The target is a bacteriophage CI repressor N-terminal domain-containing protein from Pedobacter.

Target sequence: MVEKIDKTLILNRIKSHYKFKSDVQLAKFFGIAGTTLSNWYVRDTMNYDLVFTKCGELNPNWIVFGEGKPTKGYPNLEDTPFSITEEVLEKIKSAKDMEIARLQELLASHEATIAAQAIAMEAMKKLLDLQGKG

Starting minibinder: SDIERLFASPGGARALERLLASVVEEEREREEADEEERKRRALDRLAWYMRMFIKQNDDVEDLLRANAAYLRIWREVAQ

In silico complex, binder last:
Amino acid sequence: MVEKIDKTLILNRIKSHYKFKSDVQLAKFFGIAGTTLSNWYVRDTMNYDLVFTKCGELNPNWIVFGEGKPTKGYPNLEDTPFSITEEVLEKIKSAKDMEIARLQELLASHEATIAAQAIAMEAMKKLLDLQGKG
Amino acid sequence: SDIERLFASPGGARALERLLASVVEEEREREEADEEERKRRALDRLAWYMRMFIKQNDDVEDLLRANAAYLRIWREVAQ
Repeated sequence: MVEKIDKTLILNRIKSHYKFKSDVQLAKFFGIAGTTLSNWYVRDTMNYDLVFTKCGELNPNWIVFGEGKPTKGYPNLEDTPFSITEEVLEKIKSAKDMEIARLQELLASHEATIAAQAIAMEAMKKLLDLQGKG
Repeated sequence: SDIERLFASPGGARALERLLASVVEEEREREEADEEERKRRALDRLAWYMRMFIKQNDDVEDLLRANAAYLRIWREVAQ
């Protein structure tokens, strides 16, 4: 499942960090027209390169995902190729765990069906035995 | 945005790879920063876009392809 990035949350985190009280101040900070910034809110879009350029001292993970500290020492250890590869592997593991859980549920459903069929067959066998003896 | 949509699509790893290559070229040509600053910015931007991709794409093969591209390009920048 793909998690949507909420640009309004990003913009609100940035306003809060810089203590901006209005979108007029935020648009001025980015060097863009107020209408351009309004379109980012309305369309849930963003010029990411502009934001990271203007907010160069801020932790990009914090800007986008709200993770870690707002400011940081560079380079951020959370952004190393080792940490990125671990995130990929964790997502793959999570996907495989979900598939295993799904298969286990399917197996349990089949086992219940087989058990129900066995009960029905035993009942039929008893009925047939009564007919043959009677 | 268009970037999120491309990342989520089948074959999104190609879109990511193109974007990462573009980032490296853009930072290499930035004239007002010294080489270490350009390198640091490039590595940060690579990681940021890669994390964005990881959040947007659930396909195991695309994730592996994207990670391979990220590591290759990272190595080119960081060497």

All structures and binding outcomes described here are computed predictions, not measurements.

## Mutant 1

Glutamate in place of the binder's Lys55 (helix 3) and aspartate in place of Leu63 (helix 4) are predicted to weaken binding greatly. Lys55 originally rests against target Phe65, and Leu63 against target Lys91 and Ile92. The mutant cannot be placed reliably, perhaps because carboxylates suit these largely nonpolar contacts poorly.

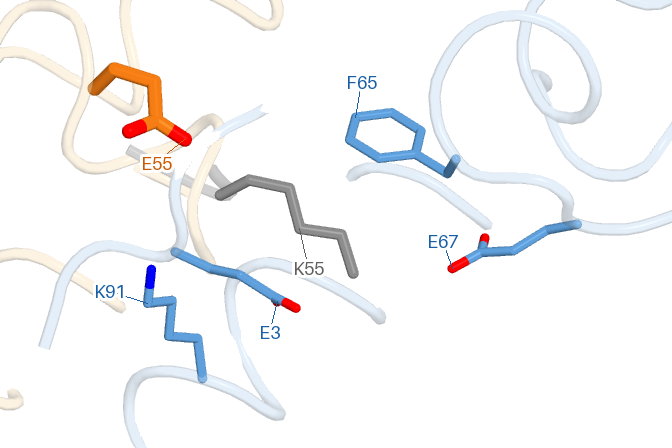
Glutamate in place of Lys55, overlaid on the earlier pose, with the old side chain gray, the new one orange and target Glu3, Phe65, Glu67 and Lys91 blue. Throughout, dashed lines are the polar contacts of just the one model drawn; the text counts only contacts that most of the models share.

## Mutant 2

With valine in place of Met52 (helix 3) and methionine in place of Val60 (helix 4), the design scores far below the start. The original residues touch target Ile5 and Tyr48, and target Ile92, respectively. Valine may lack the reach of Met52, but no dependable complex emerges to show this.

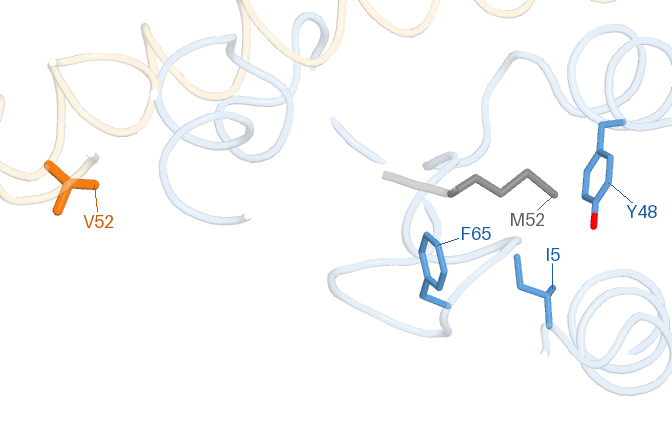
Valine in place of Met52, overlaid on the earlier pose beside target Ile5, Tyr48 and Phe65.

## Mutant 3

Asparagine in place of Ala47, phenylalanine in place of Met52 and leucine in place of Trp74 make binding much less likely, by the model. Ala47 only grazes target Ile84, whereas Trp74, in helix 4, lies against target Pro81. Losing that ring or crowding the Met52 site could explain why the binder's position becomes uncertain.

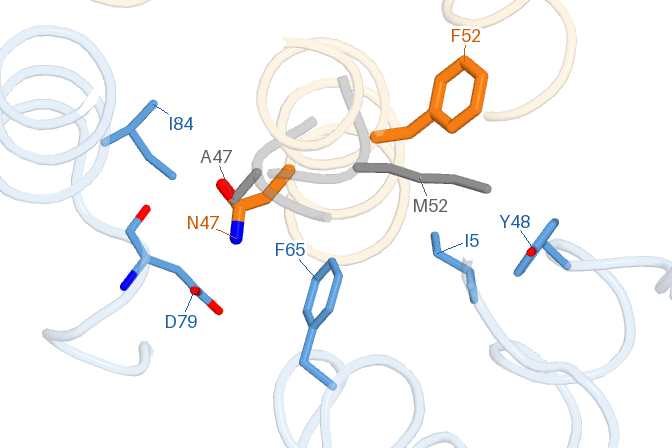
Phenylalanine in place of Met52 and asparagine in place of Ala47, overlaid on the earlier pose near target Ile5, Tyr48 and Ile84.

## Mutant 4

Serine in place of Asp44, tyrosine in place of Arg45 and leucine in place of Asn67 are predicted to strengthen binding greatly. In helix 3, Ser44 keeps the contact with target Tyr74 and adds target Pro60 and a backbone hydrogen bond to target Asn61. Tyr45 covers target Phe52 and Pro60, where arginine has no steady partner. In helix 4, Leu67 trades a hydrogen bond to target Thr85 for packing against it, while still touching target Val88.

Binder Tyr49 loses its hydrogen bond to target Asp49, but better burial of nonpolar surface plausibly outweighs this. No single change can be credited, and all three carry forward in the best design so far.

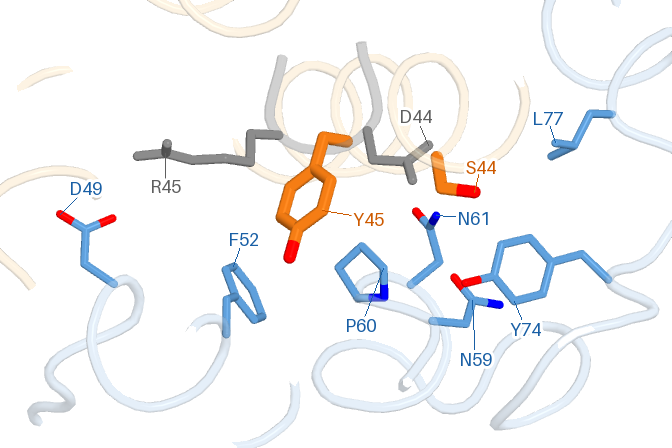
Serine in place of Asp44 and tyrosine in place of Arg45, with target Phe52, Pro60, Asn61 and Tyr74.

## Mutant 5

With valine in place of Ile3 (helix 1), tyrosine in place of Ser44 and valine in place of Met50, the modelled interface deteriorates sharply. The valines retain their target partners, Tyr48 and Ile84. Tyr44 reaches target Lys72 and Leu77 but gives up Pro60 and the hydrogen bond to Asn61, suggesting that it is too large for the serine's niche.

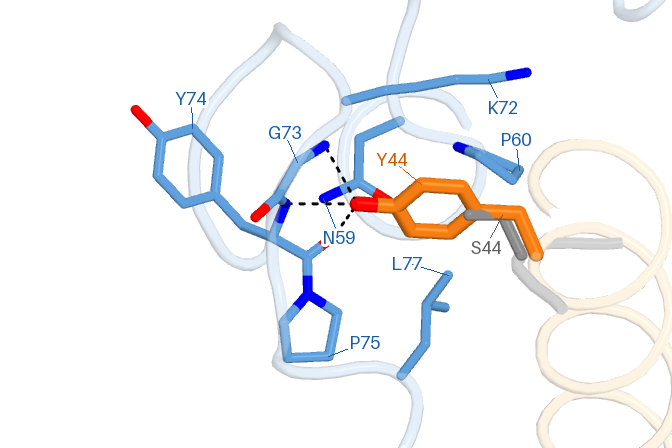
Tyrosine in place of Ser44, with target Pro60, Lys72, Tyr74 and Leu77.

## Mutant 6

A mutant with valine in place of Ser44 and phenylalanine in place of Met52 is predicted to bind much worse. The new ring still meets target Ile5 and Tyr48. However, binder positions 44 and 48 both lose backbone hydrogen bonds to target Asn61, as in mutant 5, so even valine may prevent a close approach.

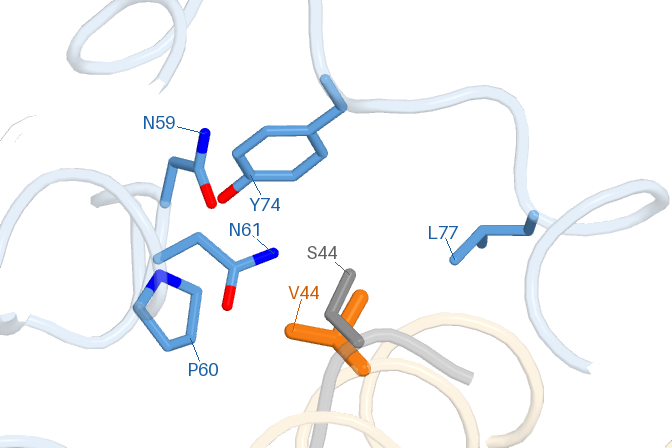
Valine in place of Ser44, with target Pro60, Asn61, Tyr74 and Leu77.

## Mutant 7

Phenylalanine in place of Arg40, glutamate in place of Gln56 and phenylalanine in place of Leu67 together score far below the best design so far. No trustworthy arrangement results. A ring may crowd the site of Leu67 against target Thr85 and Val88, or Glu56, ending helix 3, may repel target Glu3.

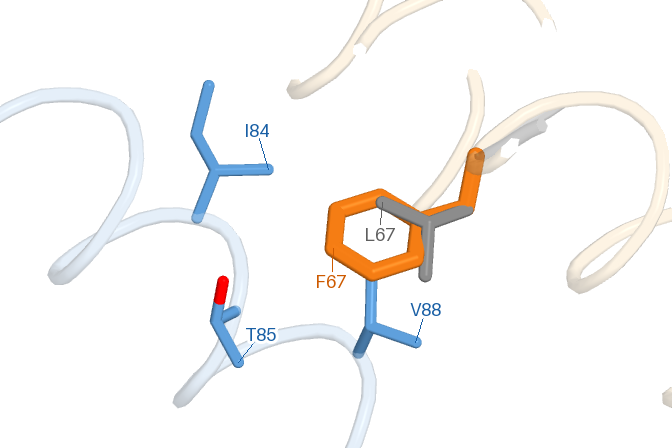
Phenylalanine in place of Leu67, with target Ile84, Thr85 and Val88.

## Mutant 8

Arginine in place of Glu37, glutamate in place of Leu63 and alanine in place of Leu67 are predicted to weaken binding severely. Arg37 brings positive charge to a position touching target Lys72, while helix 4 loses the leucines that meet target Val88 and Ile92. Either could account for the unresolved binding mode.

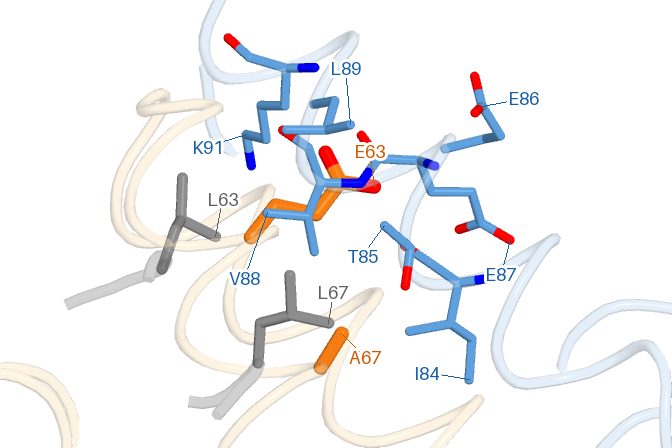
Glutamate in place of Leu63 and alanine in place of Leu67, overlaid on the earlier pose near target Thr85, Val88 and Lys91.

## Mutant 9

Given glutamate in place of Arg40 and arginine in place of Asp58, the design is far less likely to bind, by the model. Arg40 lies against target Tyr74 and Leu77, and Asp58, in the loop after helix 3, forms a salt bridge with target Lys91. Arginine could turn that attraction into repulsion, although the new contacts are too uncertain to read.

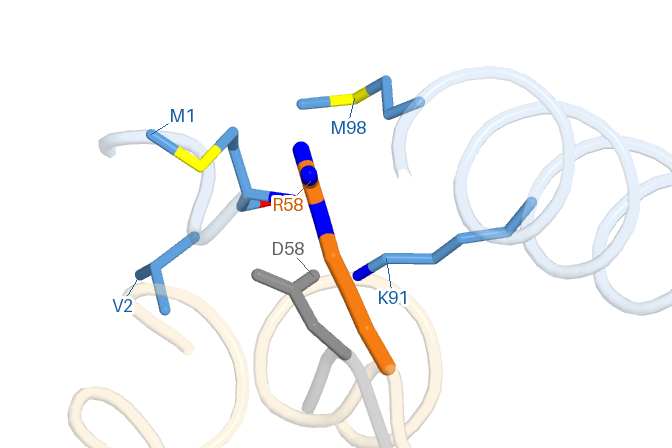
Arginine in place of Asp58, overlaid on the earlier pose near target Met1, Val2 and Lys91.

## Mutant 10

With arginine in place of Ser22 (helix 2) and methionine in place of Trp48 (helix 3), the modelled interface improves. Ser22 has no lasting target contact, whereas Arg22 forms a salt bridge with target Asp49. Met48 keeps target Phe52, Pro60, Asn61 and Val64, but relinquishes target Tyr48, Phe65 and the hydrogen bond to Asn61. Binder Tyr49 now meets target Phe52. The gain may come from the charge pair, the flexible methionine or both, and both changes carry forward.

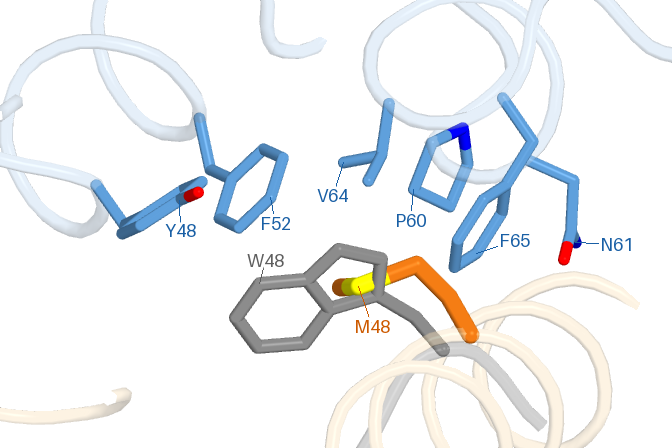
Methionine in place of Trp48, with target Phe52, Pro60, Asn61 and Val64.

## Mutant 11

Tyrosine in place of Met48 and methionine in place of Lys55 yield a mutant predicted to bind far worse. The tyrosine reaches target Phe65, but Met55 cannot keep lysine's salt bridge to target Glu3. The bridge from Arg22 to target Asp49 also disappears, and these losses may outweigh the new contact.

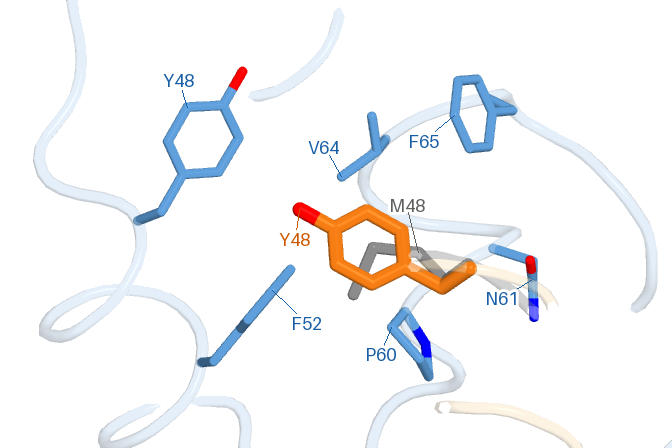
Tyrosine in place of Met48, with target Phe52, Pro60, Val64 and Phe65.

## Mutant 12

Alanine in place of Leu6 (helix 1), proline in place of Glu35 and tyrosine in place of Arg40 (both helix 3) leave predicted binding about level. Positions 6 and 35 have no regular target partners, and Tyr40 keeps target Tyr74 while adding Leu77. The changes are not retained.

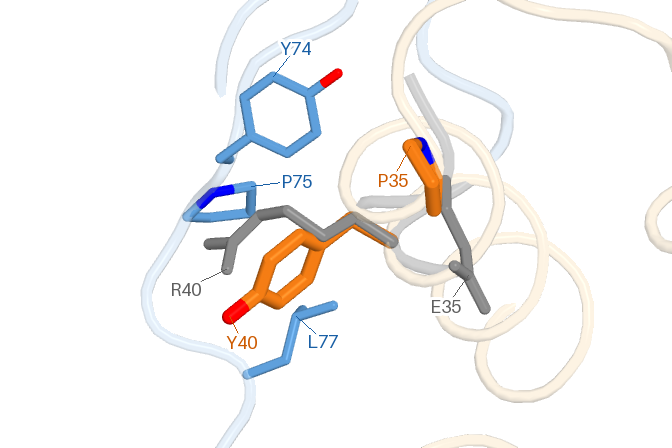
Tyrosine in place of Arg40 and proline in place of Glu35, with target Tyr74, Pro75 and Leu77.

## Mutant 13

With glutamine in place of Arg22, glutamate in place of Met50 and phenylalanine in place of Leu71, the mutant scores far below the best design so far. The changes remove the charge paired with target Asp49, put an acid beside target Ile84 and add bulk at target Pro81. Without a credible complex, their effects cannot be told apart.

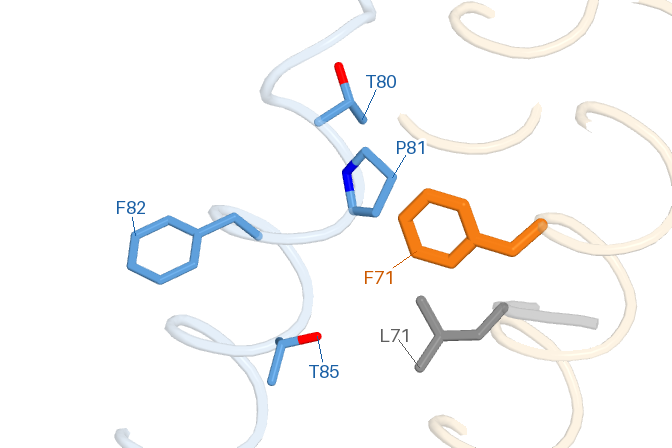
Phenylalanine in place of Leu71, overlaid on the earlier pose near target Pro81, Phe82 and Thr85.

## Mutant 14

Alanine in place of Leu43, arginine in place of Lys55 and valine in place of Leu67 make little difference to predicted binding and are not kept. Arg55 preserves the salt bridge to target Glu3 and the contact with target Phe65. Ala43 only brushes target Leu77, and Val67 loses target Thr85 but holds Val88, which may suffice.

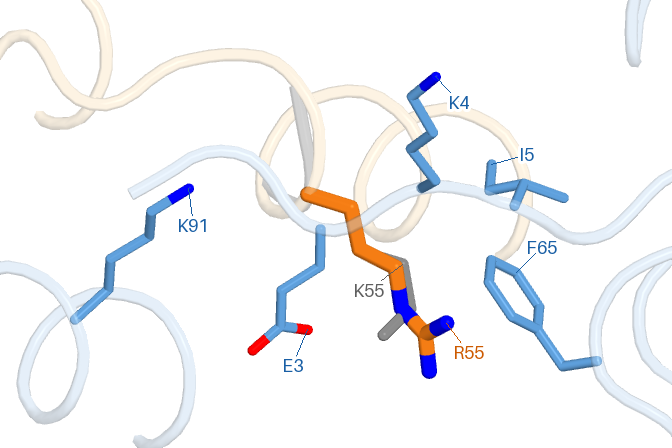
Arginine in place of Lys55, with target Glu3, Phe65 and Lys91.

## Mutant 15

Asparagine in place of the N-terminal Ser1, tyrosine in place of Ile3 and leucine in place of Ala47 score on a par with the best design so far, which stands. Asn1 remains peripheral, Tyr3 adds a hydrogen bond to target Asp49, and Leu47 sits more fully against target Asn61, Thr80 and Ile84. The contacts do not explain the lack of gain.

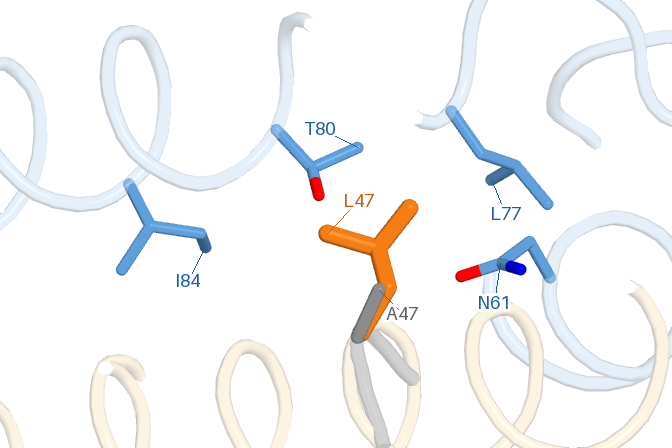
Leucine in place of Ala47, with target Asn61, Thr80 and Ile84.

## Mutant 16

With phenylalanine in place of both Met48 and Tyr49, and tyrosine in place of Val60, the modelled interface deteriorates greatly. Phe48 gains target Phe65, but Phe49 leaves target Phe52, and position 60 shifts from target Ile92 to Ala95 and Lys96. Arg22 loses its salt bridge, as in mutant 11, hinting that a ring at binder position 48 disturbs it.

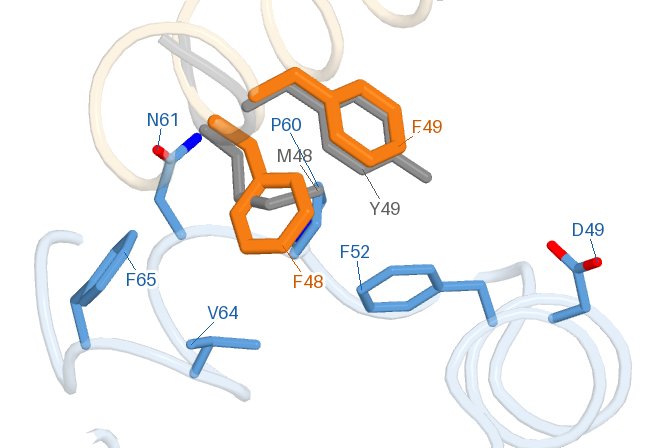
Phenylalanine in place of Met48 and Tyr49, with target Asp49, Phe52, Pro60 and Phe65.

## Mutant 17

Tyrosine in place of Arg40 and glutamate in place of Asp62 (helix 4) hardly alter predicted binding, and neither is adopted. Tyr40 exchanges target Tyr74 for Leu77, apparently an even trade, while neither acid at position 62 engages the target steadily.

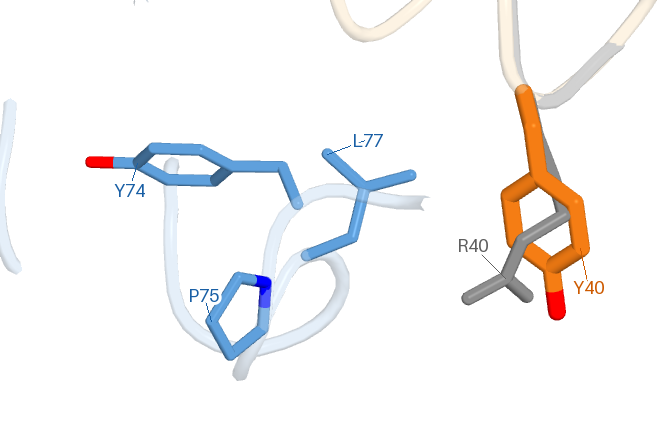
Tyrosine in place of Arg40, with target Tyr74, Pro75 and Leu77.

## Mutant 18

A mutant with glutamine in place of Arg40 and glutamate in place of Asp58 is predicted to bind about equally well and is set aside. Gln40 merely skims target Tyr74. Glu58 loses the salt bridge to target Lys91 but adds a hydrogen bond to the backbone of target Val2, which may compensate.

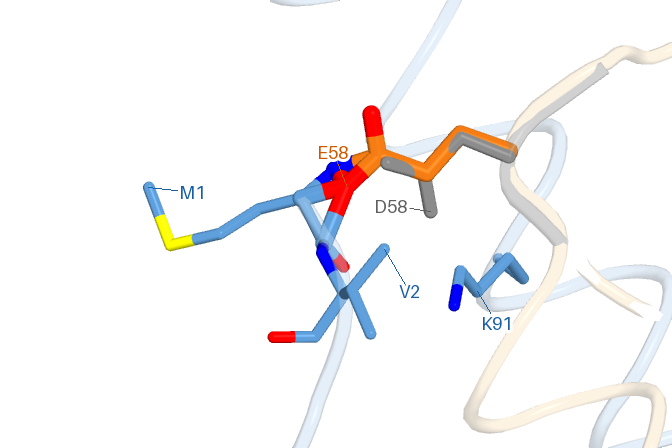
Glutamate in place of Asp58, with target Met1, Val2 and Lys91.

## Mutant 19

Tryptophan in place of Tyr49, histidine in place of Lys55 and methionine in place of Asp58 leave predicted binding essentially unchanged and are not carried forward. Trp49 spans target Tyr48 and Phe52, His55 hydrogen-bonds to target Glu3, and Met58 lies against target Val2, Lys91 and Ala95. These contacts seem to offset the salt bridges lost at binder positions 55 and 58.

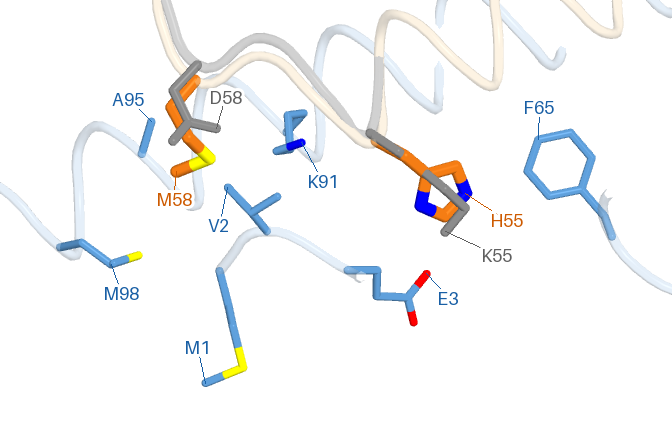
Histidine in place of Lys55 and methionine in place of Asp58, with target Val2, Glu3, Phe65 and Lys91.

## What the predictions favor

The best design overall is mutant 10, which is predicted to bind far better than the start and differs from it by Arg22, Ser44, Tyr45, Met48 and Leu67.

Final sequence: SDIERLFASPGGARALERLLARVVEEEREREEADEEERKRRALSYLAMYMRMFIKQNDDVEDLLRALAAYLRIWREVAQ

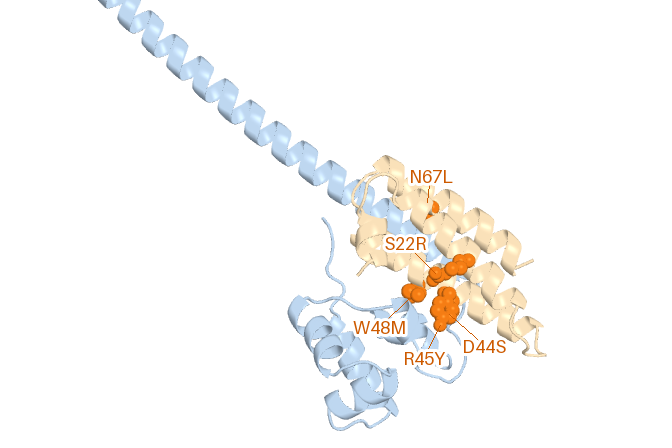
The final complex, with the target pale blue, the binder pale orange and the side chains that differ from the start as orange spheres.

Because every mutant combines changes, preferences at single positions are inferences. Binder helices 3 and 4 carry most of the interface. Around target Phe52, Pro60 and Asn61, the predictions favor a small serine at binder position 44, tyrosine at 45 and flexible methionine at 48, with Met52 reaching target Ile5 and Tyr48. Along the target helix from Pro81 to Ile92, they favor hydrophobic side chains at binder positions 50, 60, 63, 67, 71 and 74, with leucine or valine at 67. At the polar margins, they favor Arg22 opposite target Asp49 and a side-chain hydrogen-bond donor at 55 opposite target Glu3.

Binder positions 40 and 58 accept several side chains, although reversing both charges together fares badly. The models also argue against larger residues at 44, acids at 50, 55 or 63, replacing Met52 with valine or phenylalanine, and replacing Met48 with tyrosine or phenylalanine.